Researcher: The binder is to cover a patch of helices and loops on a DUF4142 domain-containing protein.

The target sequence: MKNILYLSAIALLAVSTMACNDNKRAKNFNEKTLVDDQGMGFIKGAHEAGMTEIKAATVAQSKSQNPRVINFAKMMIADHSSMDKDIAKLAEDKYVTLKAATDTLSPDHQMMIDNMAKLSGPAFDKAYMQMMVKDHSKVVDMFKDATNNTNKALNDLAEKSIPKLMTHLDSAKAINASLK

The starting design, a 93-residue minibinder: MSEEELLMLEIAEAIAADEELLERIERMADDYIEAGGDELDEEELEEFVDIATPNVMNYIDEEGNEELAKYSKEALYEVLYIIIKEMVKARRQ

In silico complex, binder last:
């Protein structure tokens, strides 16, 4: 019934008259309802990054024997799981379809994790922490760029997240510097 | 029926067959109304549909709707414009 109505409406609208409205709205619908291409890219990119951090940290929890690395990995899982709930809600609210977590990682990130997982002991710890410094540097930049988006929900999420991401980066740098 | 009209009908039927997509488009129309949009302001509606079309294409790609994946952005835009305009009109009554 409903679907037949839309098909009928399409046939009837082939010759529709336009009404002129002199009240111009100053606001971009990106600010209220939808995200632009840059915003969609941010949502998808942030989701992929979060899944990468969780997966890498899961490997680190099982492979590391360094308490500082293990504690950092636990923080990565907890914080990035929480952040991904926020990202998923934003995606749902803004009609951005996300891939399931099992399908999300980029080939490059999957390869980095696979290569890291072949290492053991101190070599693993160093590779994991180097990855964490590199990836969080990129993620901080990505979120900072997102604060320039006019969509308020997206902007607010990015601004809210940056302090914790910077704390993650600073912690990763400190641990990495302590490793030989 | 012109080739263009036949193409638009084919796209509309394919959208209507994807119940999840149709429900998403209905929610988009509700959000447009809540933001102060109506079916009479053609410039505002065009701007909204310009943004909505890439979001629908993202759905098509990520959910793997191969029937809809073959259509151009321009063809999807034209059909979405008509559908969303009619949804806004119907839901504001």
């Amino acid at each position: 019934m409903k679907n037949i109505l839309y098909l009928s409406a399409i046939a009837l609208l082939a010759v529709s008259t336009m009404a002129c409205n002199d009240n111009k709205r100053a606001k971009n619908f990106n600010e209220k309802t939808l995200v632009d291409d840059q915003g969609m890219g941010f949502i998808k990119g942030a989701h992929e990054a979060g899944m990468t951090e969780i997966k890498a940290a899961t490997v680190a929890q099982s492979k590391s024997q360094n308490p500082r690395v293990i504690n950092f990995a636990k923080m990565m899982i907890a914080d990035h799981s929480s952040m991904d709930k926020d990202i998923a809600k934003l995606a749902e609210d803004k009609y951005v379809t996300l891939k399931a977590a099992t399908d999300t990682l980029s080939p490059d990130h999957q390869m980095m994790i696979d290569n890291m997982a072949k290492l053991s002991g101190p070599a693993f710890d160093k590779a994991y922490m180097q990855m964490m410094v590199k990836d969080h540097s990129k993620v901080v930049d990505m979120f900072k760029d997102a604060t320039n988006n006019t969509n308020k929900a997206l902007n607010d999420l990015a601004e809210k997240s940056i302090p914790k991401l910077m704390t993650h980066l600073d912690s990763a740098k400190a641990i990495n510097a302590s490793l030989k | 029926m012109s080739e263009e009209e036949l193409l638009m009908l084919e796209i509309a039927e394919a959208i209507a067959a994807d119940e999840e997509l149709l429900e998403r488009i209905e929610r988009m129309a509700d959000d447009y109304i809540e933001a102060g949009g109506d079916e009479l302001d053609e410039e505002e509606l065009e701007e909204f549909v310009d943004i909505a079309t890439p979001n629908v294409m993202n759905y098509i790609d990520e959910e793997g709707n191969e029937e809809l994946a073959k259509y151009s952005k321009e063809a999807l835009y034209e059909v979405l414009y008509i559908i969303i305009k009619e949804m806004v009109k119907a839901r504001r009554q």

Modeller: Every structure and binding outcome here is predicted, not measured. The starting design, our initial reference, has no reliably modelled position on the target.

Researcher: Would you keep or drop the binder mutations Gly36→Trp, in a loop, and Glu86→Met, in helix 4?

Modeller: Either way; predicted binding hardly shifts. Despite the added hydrophobic surface, the binder's placement remains uncertain.

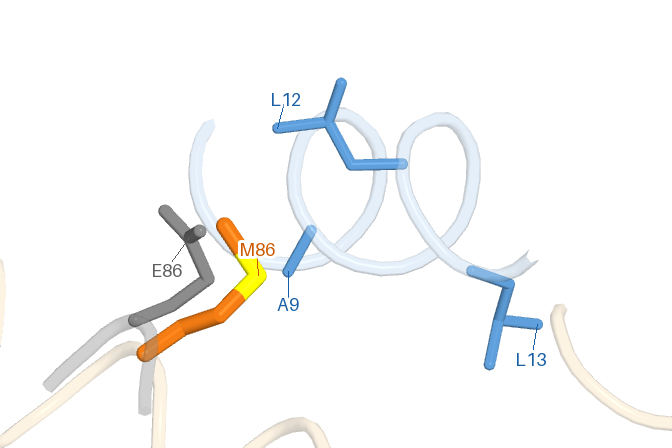
Glu86→Met with target Ala9, Leu12 and Leu13; the old side chain is gray, the new one orange and target residues blue. Dashes in these pictures mark polar contacts in a single prediction; some don't hold up in repeat predictions, and the text doesn't count them.

Researcher: Do Tyr32→Gly in helix 2 and Glu62→Gln in helix 3 compromise binding?

Modeller: No, the prediction roughly matches the reference. A ring and a charge go, but there is no dependable pose to interpret.

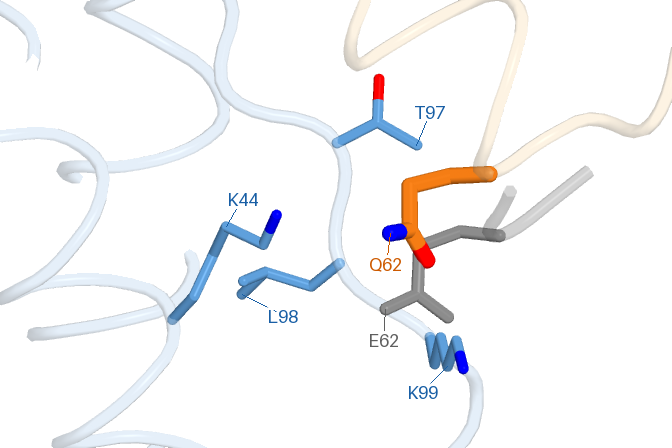
Glu62→Gln with target Lys44, Thr97, Leu98 and Lys99.

Researcher: How does Ala16→Trp in helix 1, with Asp41→Tyr in a loop, compare?

Modeller: Its predicted affinity is close to the reference's. Trp16 rests against target Lys2 and Tyr6, while Tyr41 grazes target Cys20, Asn23 and Arg25, without apparent benefit.

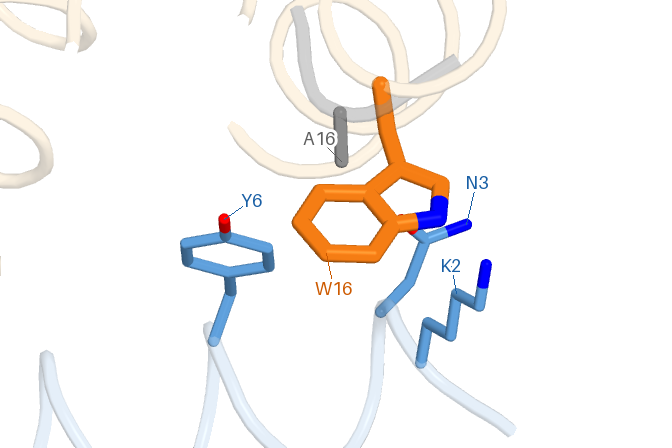
Ala16→Trp with target Lys2, Asn3 and Tyr6.

Researcher: Keep or drop Leu22→Met in helix 2 with Ile82→Phe in helix 4?

Modeller: Either; modelled binding stays about level. Both positions remain hydrophobic, and neither new side chain touches the target consistently.

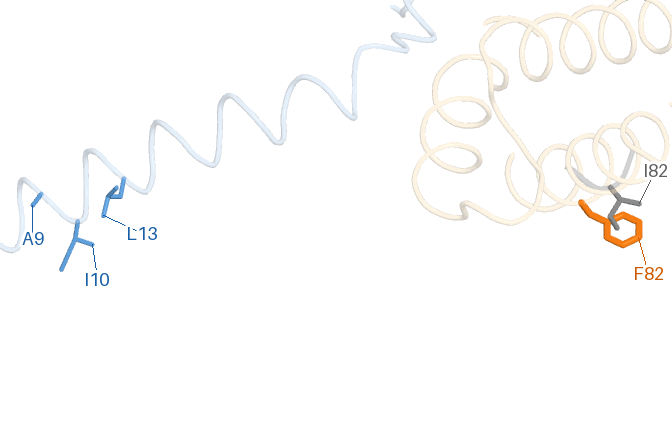
Ile82→Phe with target Ala9, Ile10 and Leu13.

Researcher: Is binding compromised by Ala16→His with Arg24→Glu in helix 2?

Modeller: No, it is predicted to stay much the same. His16 only brushes target Leu5, and the charge-reversed Glu24 skims target Tyr95 and Thr97.

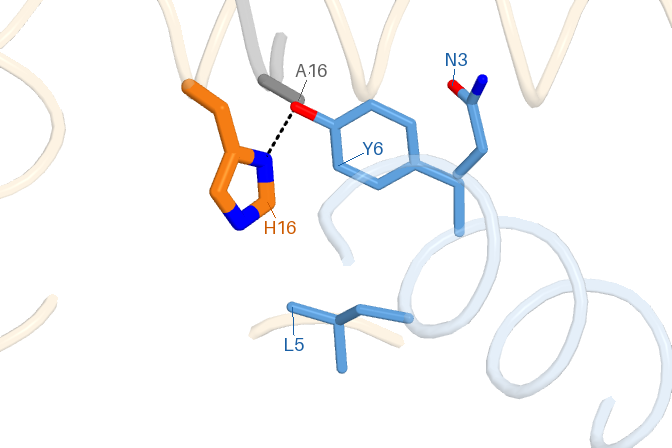
Ala16→His with target Asn3, Leu5 and Tyr6.

Researcher: Where does Leu22→Trp, with Glu47→Ser in helix 3, stand against the reference?

Modeller: About even in expected affinity. Trp22 lies against target Asn3 and Tyr6 and hydrogen-bonds to that asparagine, while Ser47 just reaches target Phe29. Again, a tryptophan contacts the target's N-terminus without an overall gain.

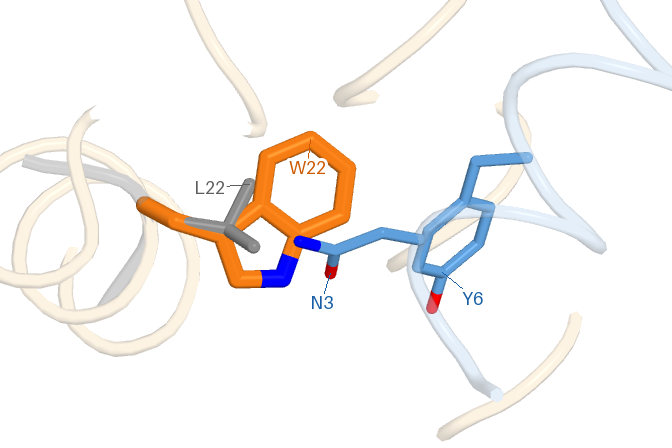
Leu22→Trp with target Asn3 and Tyr6.

Researcher: Would you keep Leu22→Met with Asn55→Tyr in helix 3?

Modeller: Drop it; predicted binding suffers. Met22 was tolerated in another pairing, which casts suspicion on the bulky tyrosine, but no trustworthy pose supports that inference.

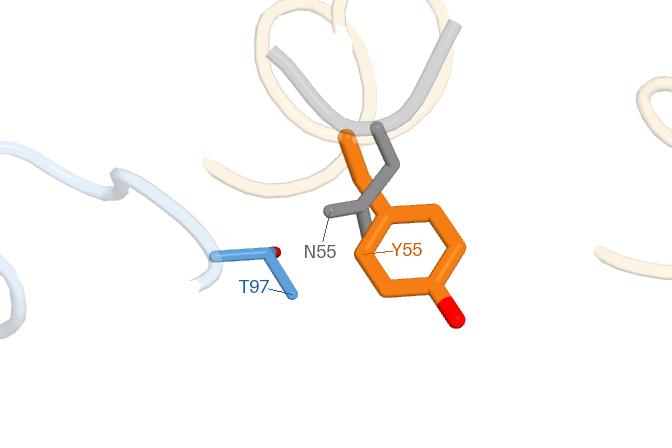
Asn55→Tyr with target Thr97, the old binder laid onto the new pose.

Researcher: Do Glu44→Pro in helix 3 and Ile83→Val in helix 4 weaken binding?

Modeller: No, the design is computed to roughly equal the reference. Pro44 sits against the ring of target Phe29, and the smaller Val83 finds no lasting partner on the target.

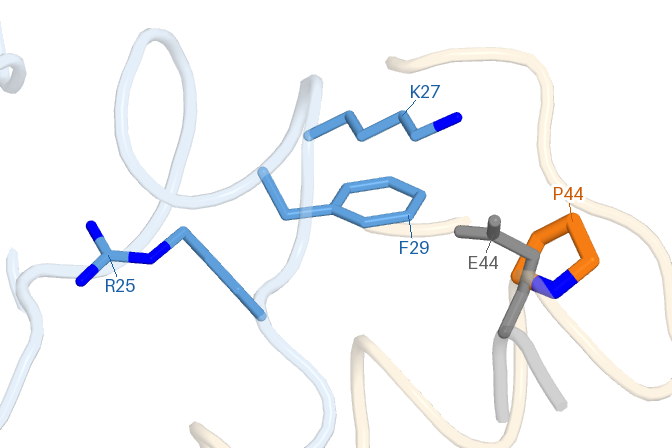
Glu44→Pro with target Arg25, Lys27 and Phe29.

Researcher: How does Glu13→Tyr with Ala16→His, both in helix 1, compare?

Modeller: It closely matches the reference in the prediction. The two added rings leave the binder's position unresolved.

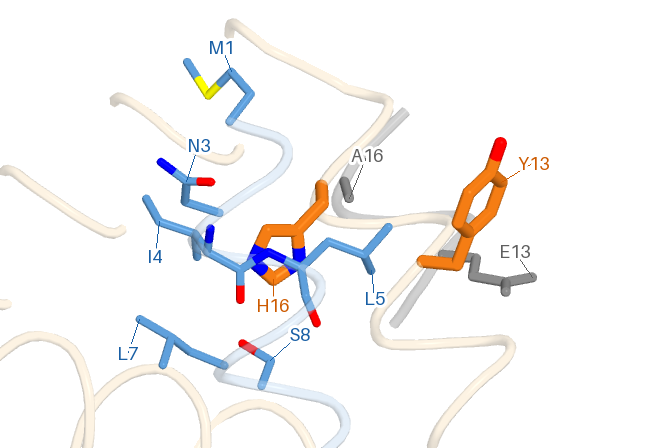
Ala16→His and Glu13→Tyr with target Met1, Asn3, Ile4, Leu5, Leu7 and Ser8.

Researcher: Keep or drop Glu62→Trp with Glu86→Met?

Modeller: Drop it; modelled binding declines. Met86 appeared earlier without a penalty, so Trp62 may be responsible, though the pose is too uncertain to show why.

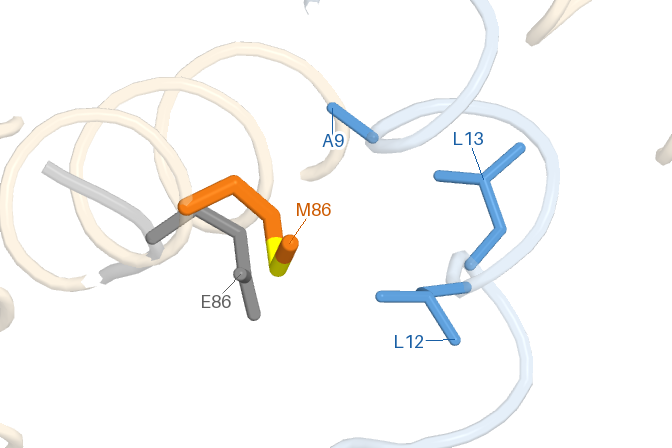
Glu86→Met with target Ala9, Leu12 and Leu13.

Researcher: Does Leu9→Met in helix 1, with Leu22→Ile, compromise binding?

Modeller: No, expected binding is about unchanged. Both swaps are conservative: Met9 glances off target Leu12, and Ile22 makes no persistent target contact.

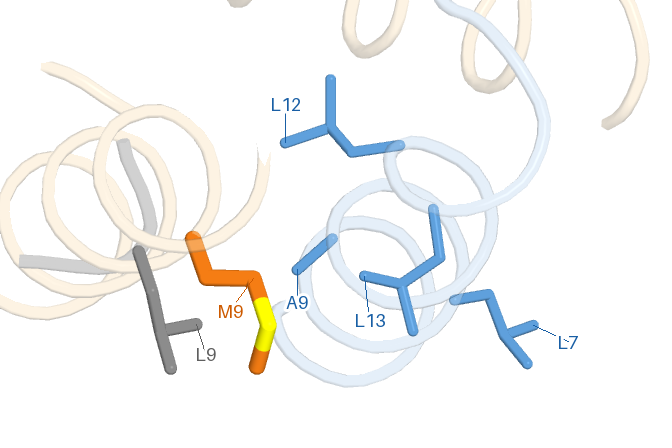
Leu9→Met with target Leu7, Ala9, Leu12 and Leu13.

Researcher: How does Glu13→Lys with Ile82→Met fare against the reference?

Modeller: Its predicted affinity is similar. Lys13 lightly touches target Ile10 and Met82 leans on target Leu13, so contact with this greasy N-terminal stretch again brings no evident reward.

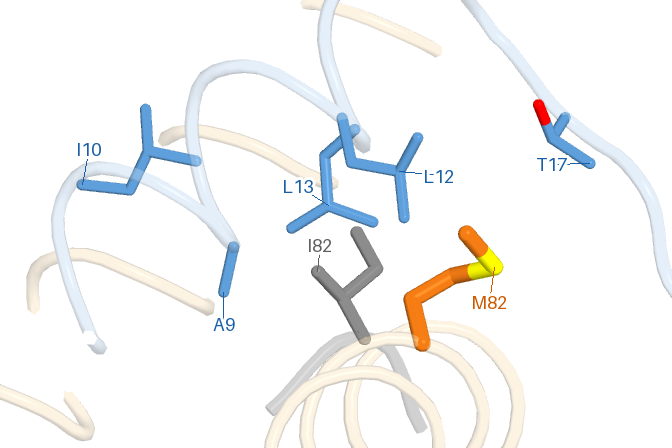
Ile82→Met with target Ala9, Ile10, Leu12, Leu13 and Thr17.

Researcher: Would you keep Glu13→Pro with Tyr59→Ala in helix 3?

Modeller: Drop it; computed binding worsens. There are no reliable contacts to explain it. Proline can disrupt a helix and alanine removes a large ring, so either might disturb the binder's fold.

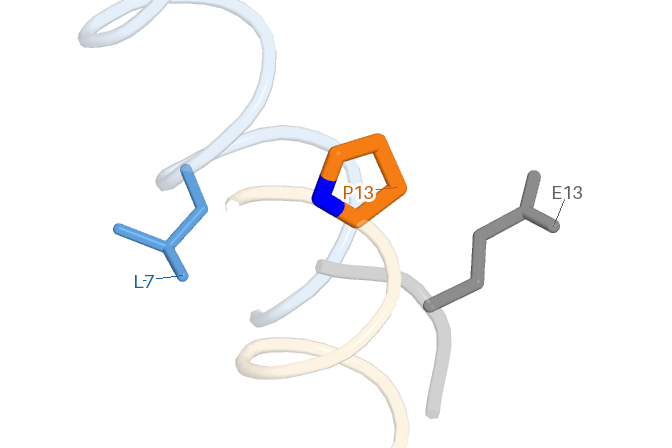
Glu13→Pro with target Leu7.

Researcher: Does Arg24→Met with Glu86→Lys compromise binding?

Modeller: No, it is a large predicted improvement, and this design becomes the reference. Where the binder had no settled placement, Met24 now packs against Tyr95 in a target loop. A flexible, uncharged side chain plausibly suits that ring better than arginine or the glutamate seen earlier. Lys86 has no consistent target contact, but the mutations arrive together, so neither gets sole credit.

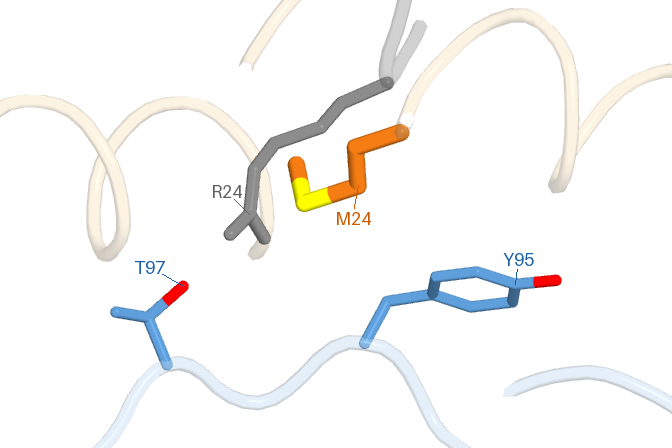
Arg24→Met with target Tyr95 and Thr97.

Researcher: How does adding Glu4→Trp in helix 1 and Glu44→Leu compare?

Modeller: It is predicted to fall short of the reference. Binder position 4 stays clear of steady contact. Binder Glu44 only grazed target Arg25 and Ala26, whereas Leu44 presses against target Arg25 and Phe29, and the pose shifts. Losing a negative charge near the arginine might outweigh the closer packing, though Trp4 could also contribute.

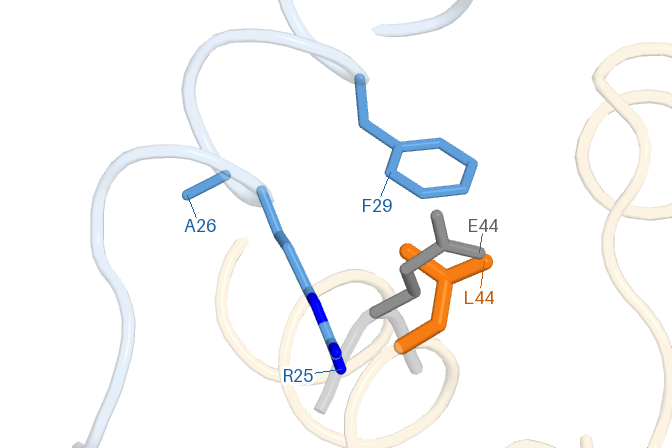
Glu44→Leu with target Arg25, Ala26 and Phe29.

Researcher: Keep or drop Glu4→Arg with Asn55→Leu?

Modeller: Keep it; predicted binding improves greatly, making this the reference, with Met24 and Lys86 retained. Binder Asn55 hydrogen-bonded to the backbone of target Lys94 and Tyr95. Leu55 instead nestles against target Leu34, Met40 and Tyr95, the pose shifts, and binder Pro54 gains contact with target Asp37.

Burying leucine in that hydrophobic cluster probably repays the lost hydrogen bonding, while the earlier tyrosine may have been too large. Arg4, like the glutamate it replaces, has no stable target contact, although its contribution cannot be separated.

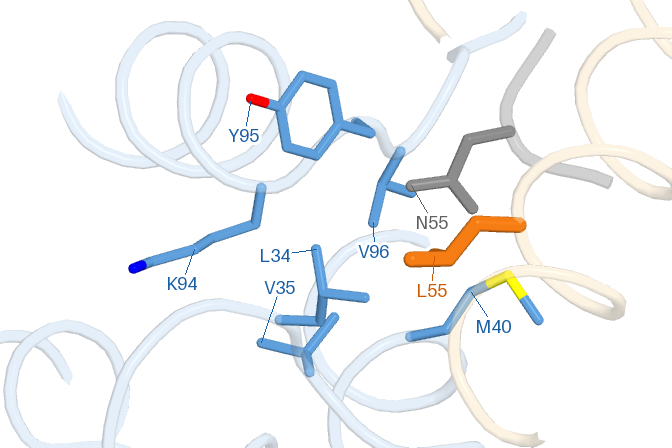
Asn55→Leu with target Leu34, Val35, Met40, Lys94, Tyr95 and Val96.

Researcher: Does Arg27→Val in helix 2, with Glu47→Asp, compromise binding?

Modeller: Yes, severely in the prediction. Val27 retains the arginine's packing and backbone hydrogen bond with target Tyr95. Binder Glu47 skimmed target Arg25, Ala26 and Phe29, while Asp47 packs against that arginine and forms a salt bridge with it. These contacts don't explain the loss. Valine is shorter than arginine and less suited to a helix, which might matter.

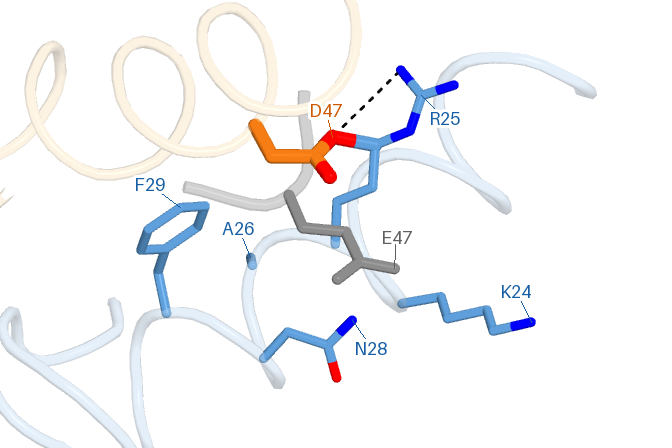
Glu47→Asp with target Lys24, Arg25, Ala26, Asn28 and Phe29.

Researcher: How does Glu46→Arg with Glu47→Asp, both in helix 3, compare?

Modeller: Its modelled affinity closely matches the reference, which stays. Binder position 46 makes no steady contact before or after, and Asp47 loses the glutamate's faint ones. Since aspartate is tolerated here, Val27 is the likelier cause of the previous loss, though it never appears alone.

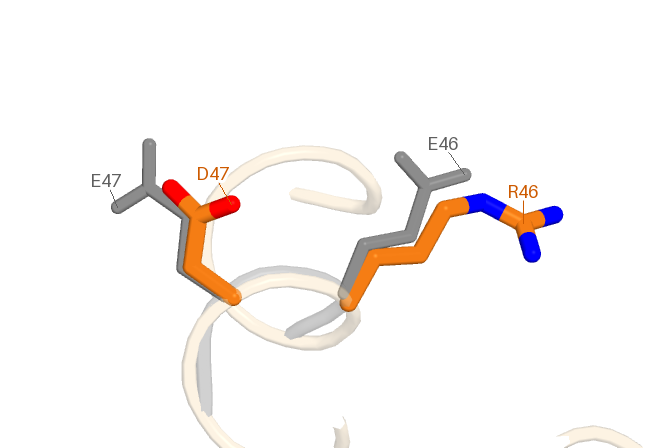
Glu47→Asp and Glu46→Arg, the old binder laid onto the new pose, with no target residue close enough to draw.

Researcher: Which design is best overall?

Modeller: The one carrying Glu4→Arg, Arg24→Met, Asn55→Leu and Glu86→Lys. It is predicted to bind far better than the start, through a confidently modelled interface.

Its sequence: MSERELLMLEIAEAIAADEELLEMIERMADDYIEAGGDELDEEELEEFVDIATPLVMNYIDEEGNEELAKYSKEALYEVLYIIIKKMVKARRQ

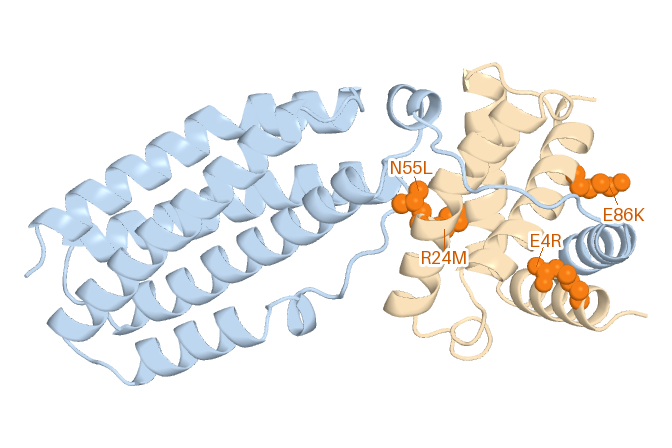
The final complex, with the target pale blue, the binder pale orange and side chains that differ from the start as orange spheres.

Researcher: What does this target want from a binder?

Modeller: The predictions favor hydrophobic packing around two target rings, supplied by binder helices 2 and 3. Target Tyr95 is covered by binder Met24, Arg27, Met28, Asp31 and Leu55, with hydrogen bonds from Asp31 and the Arg27 backbone. Target Phe29 meets binder Tyr32, Ala35, Glu44 and Phe48, while binder Phe48, Ile51 and Leu55 share target Leu34. Polar side chains complete the patch: binder Asn58 hydrogen-bonds to target Lys44 and the Thr97 backbone, and binder Glu62 forms a salt bridge with that lysine.

The best-supported choices, all inferred from paired mutations, are a flexible nonpolar side chain at binder position 24, a medium aliphatic one at 55, and keeping Arg27, Glu44 and Glu62. The predictions discourage bulky aromatics at 55 or 62, valine at 27, leucine at 44, and proline at 13 combined with alanine at 59, and they show no reward for pursuing the target's N-terminal stretch.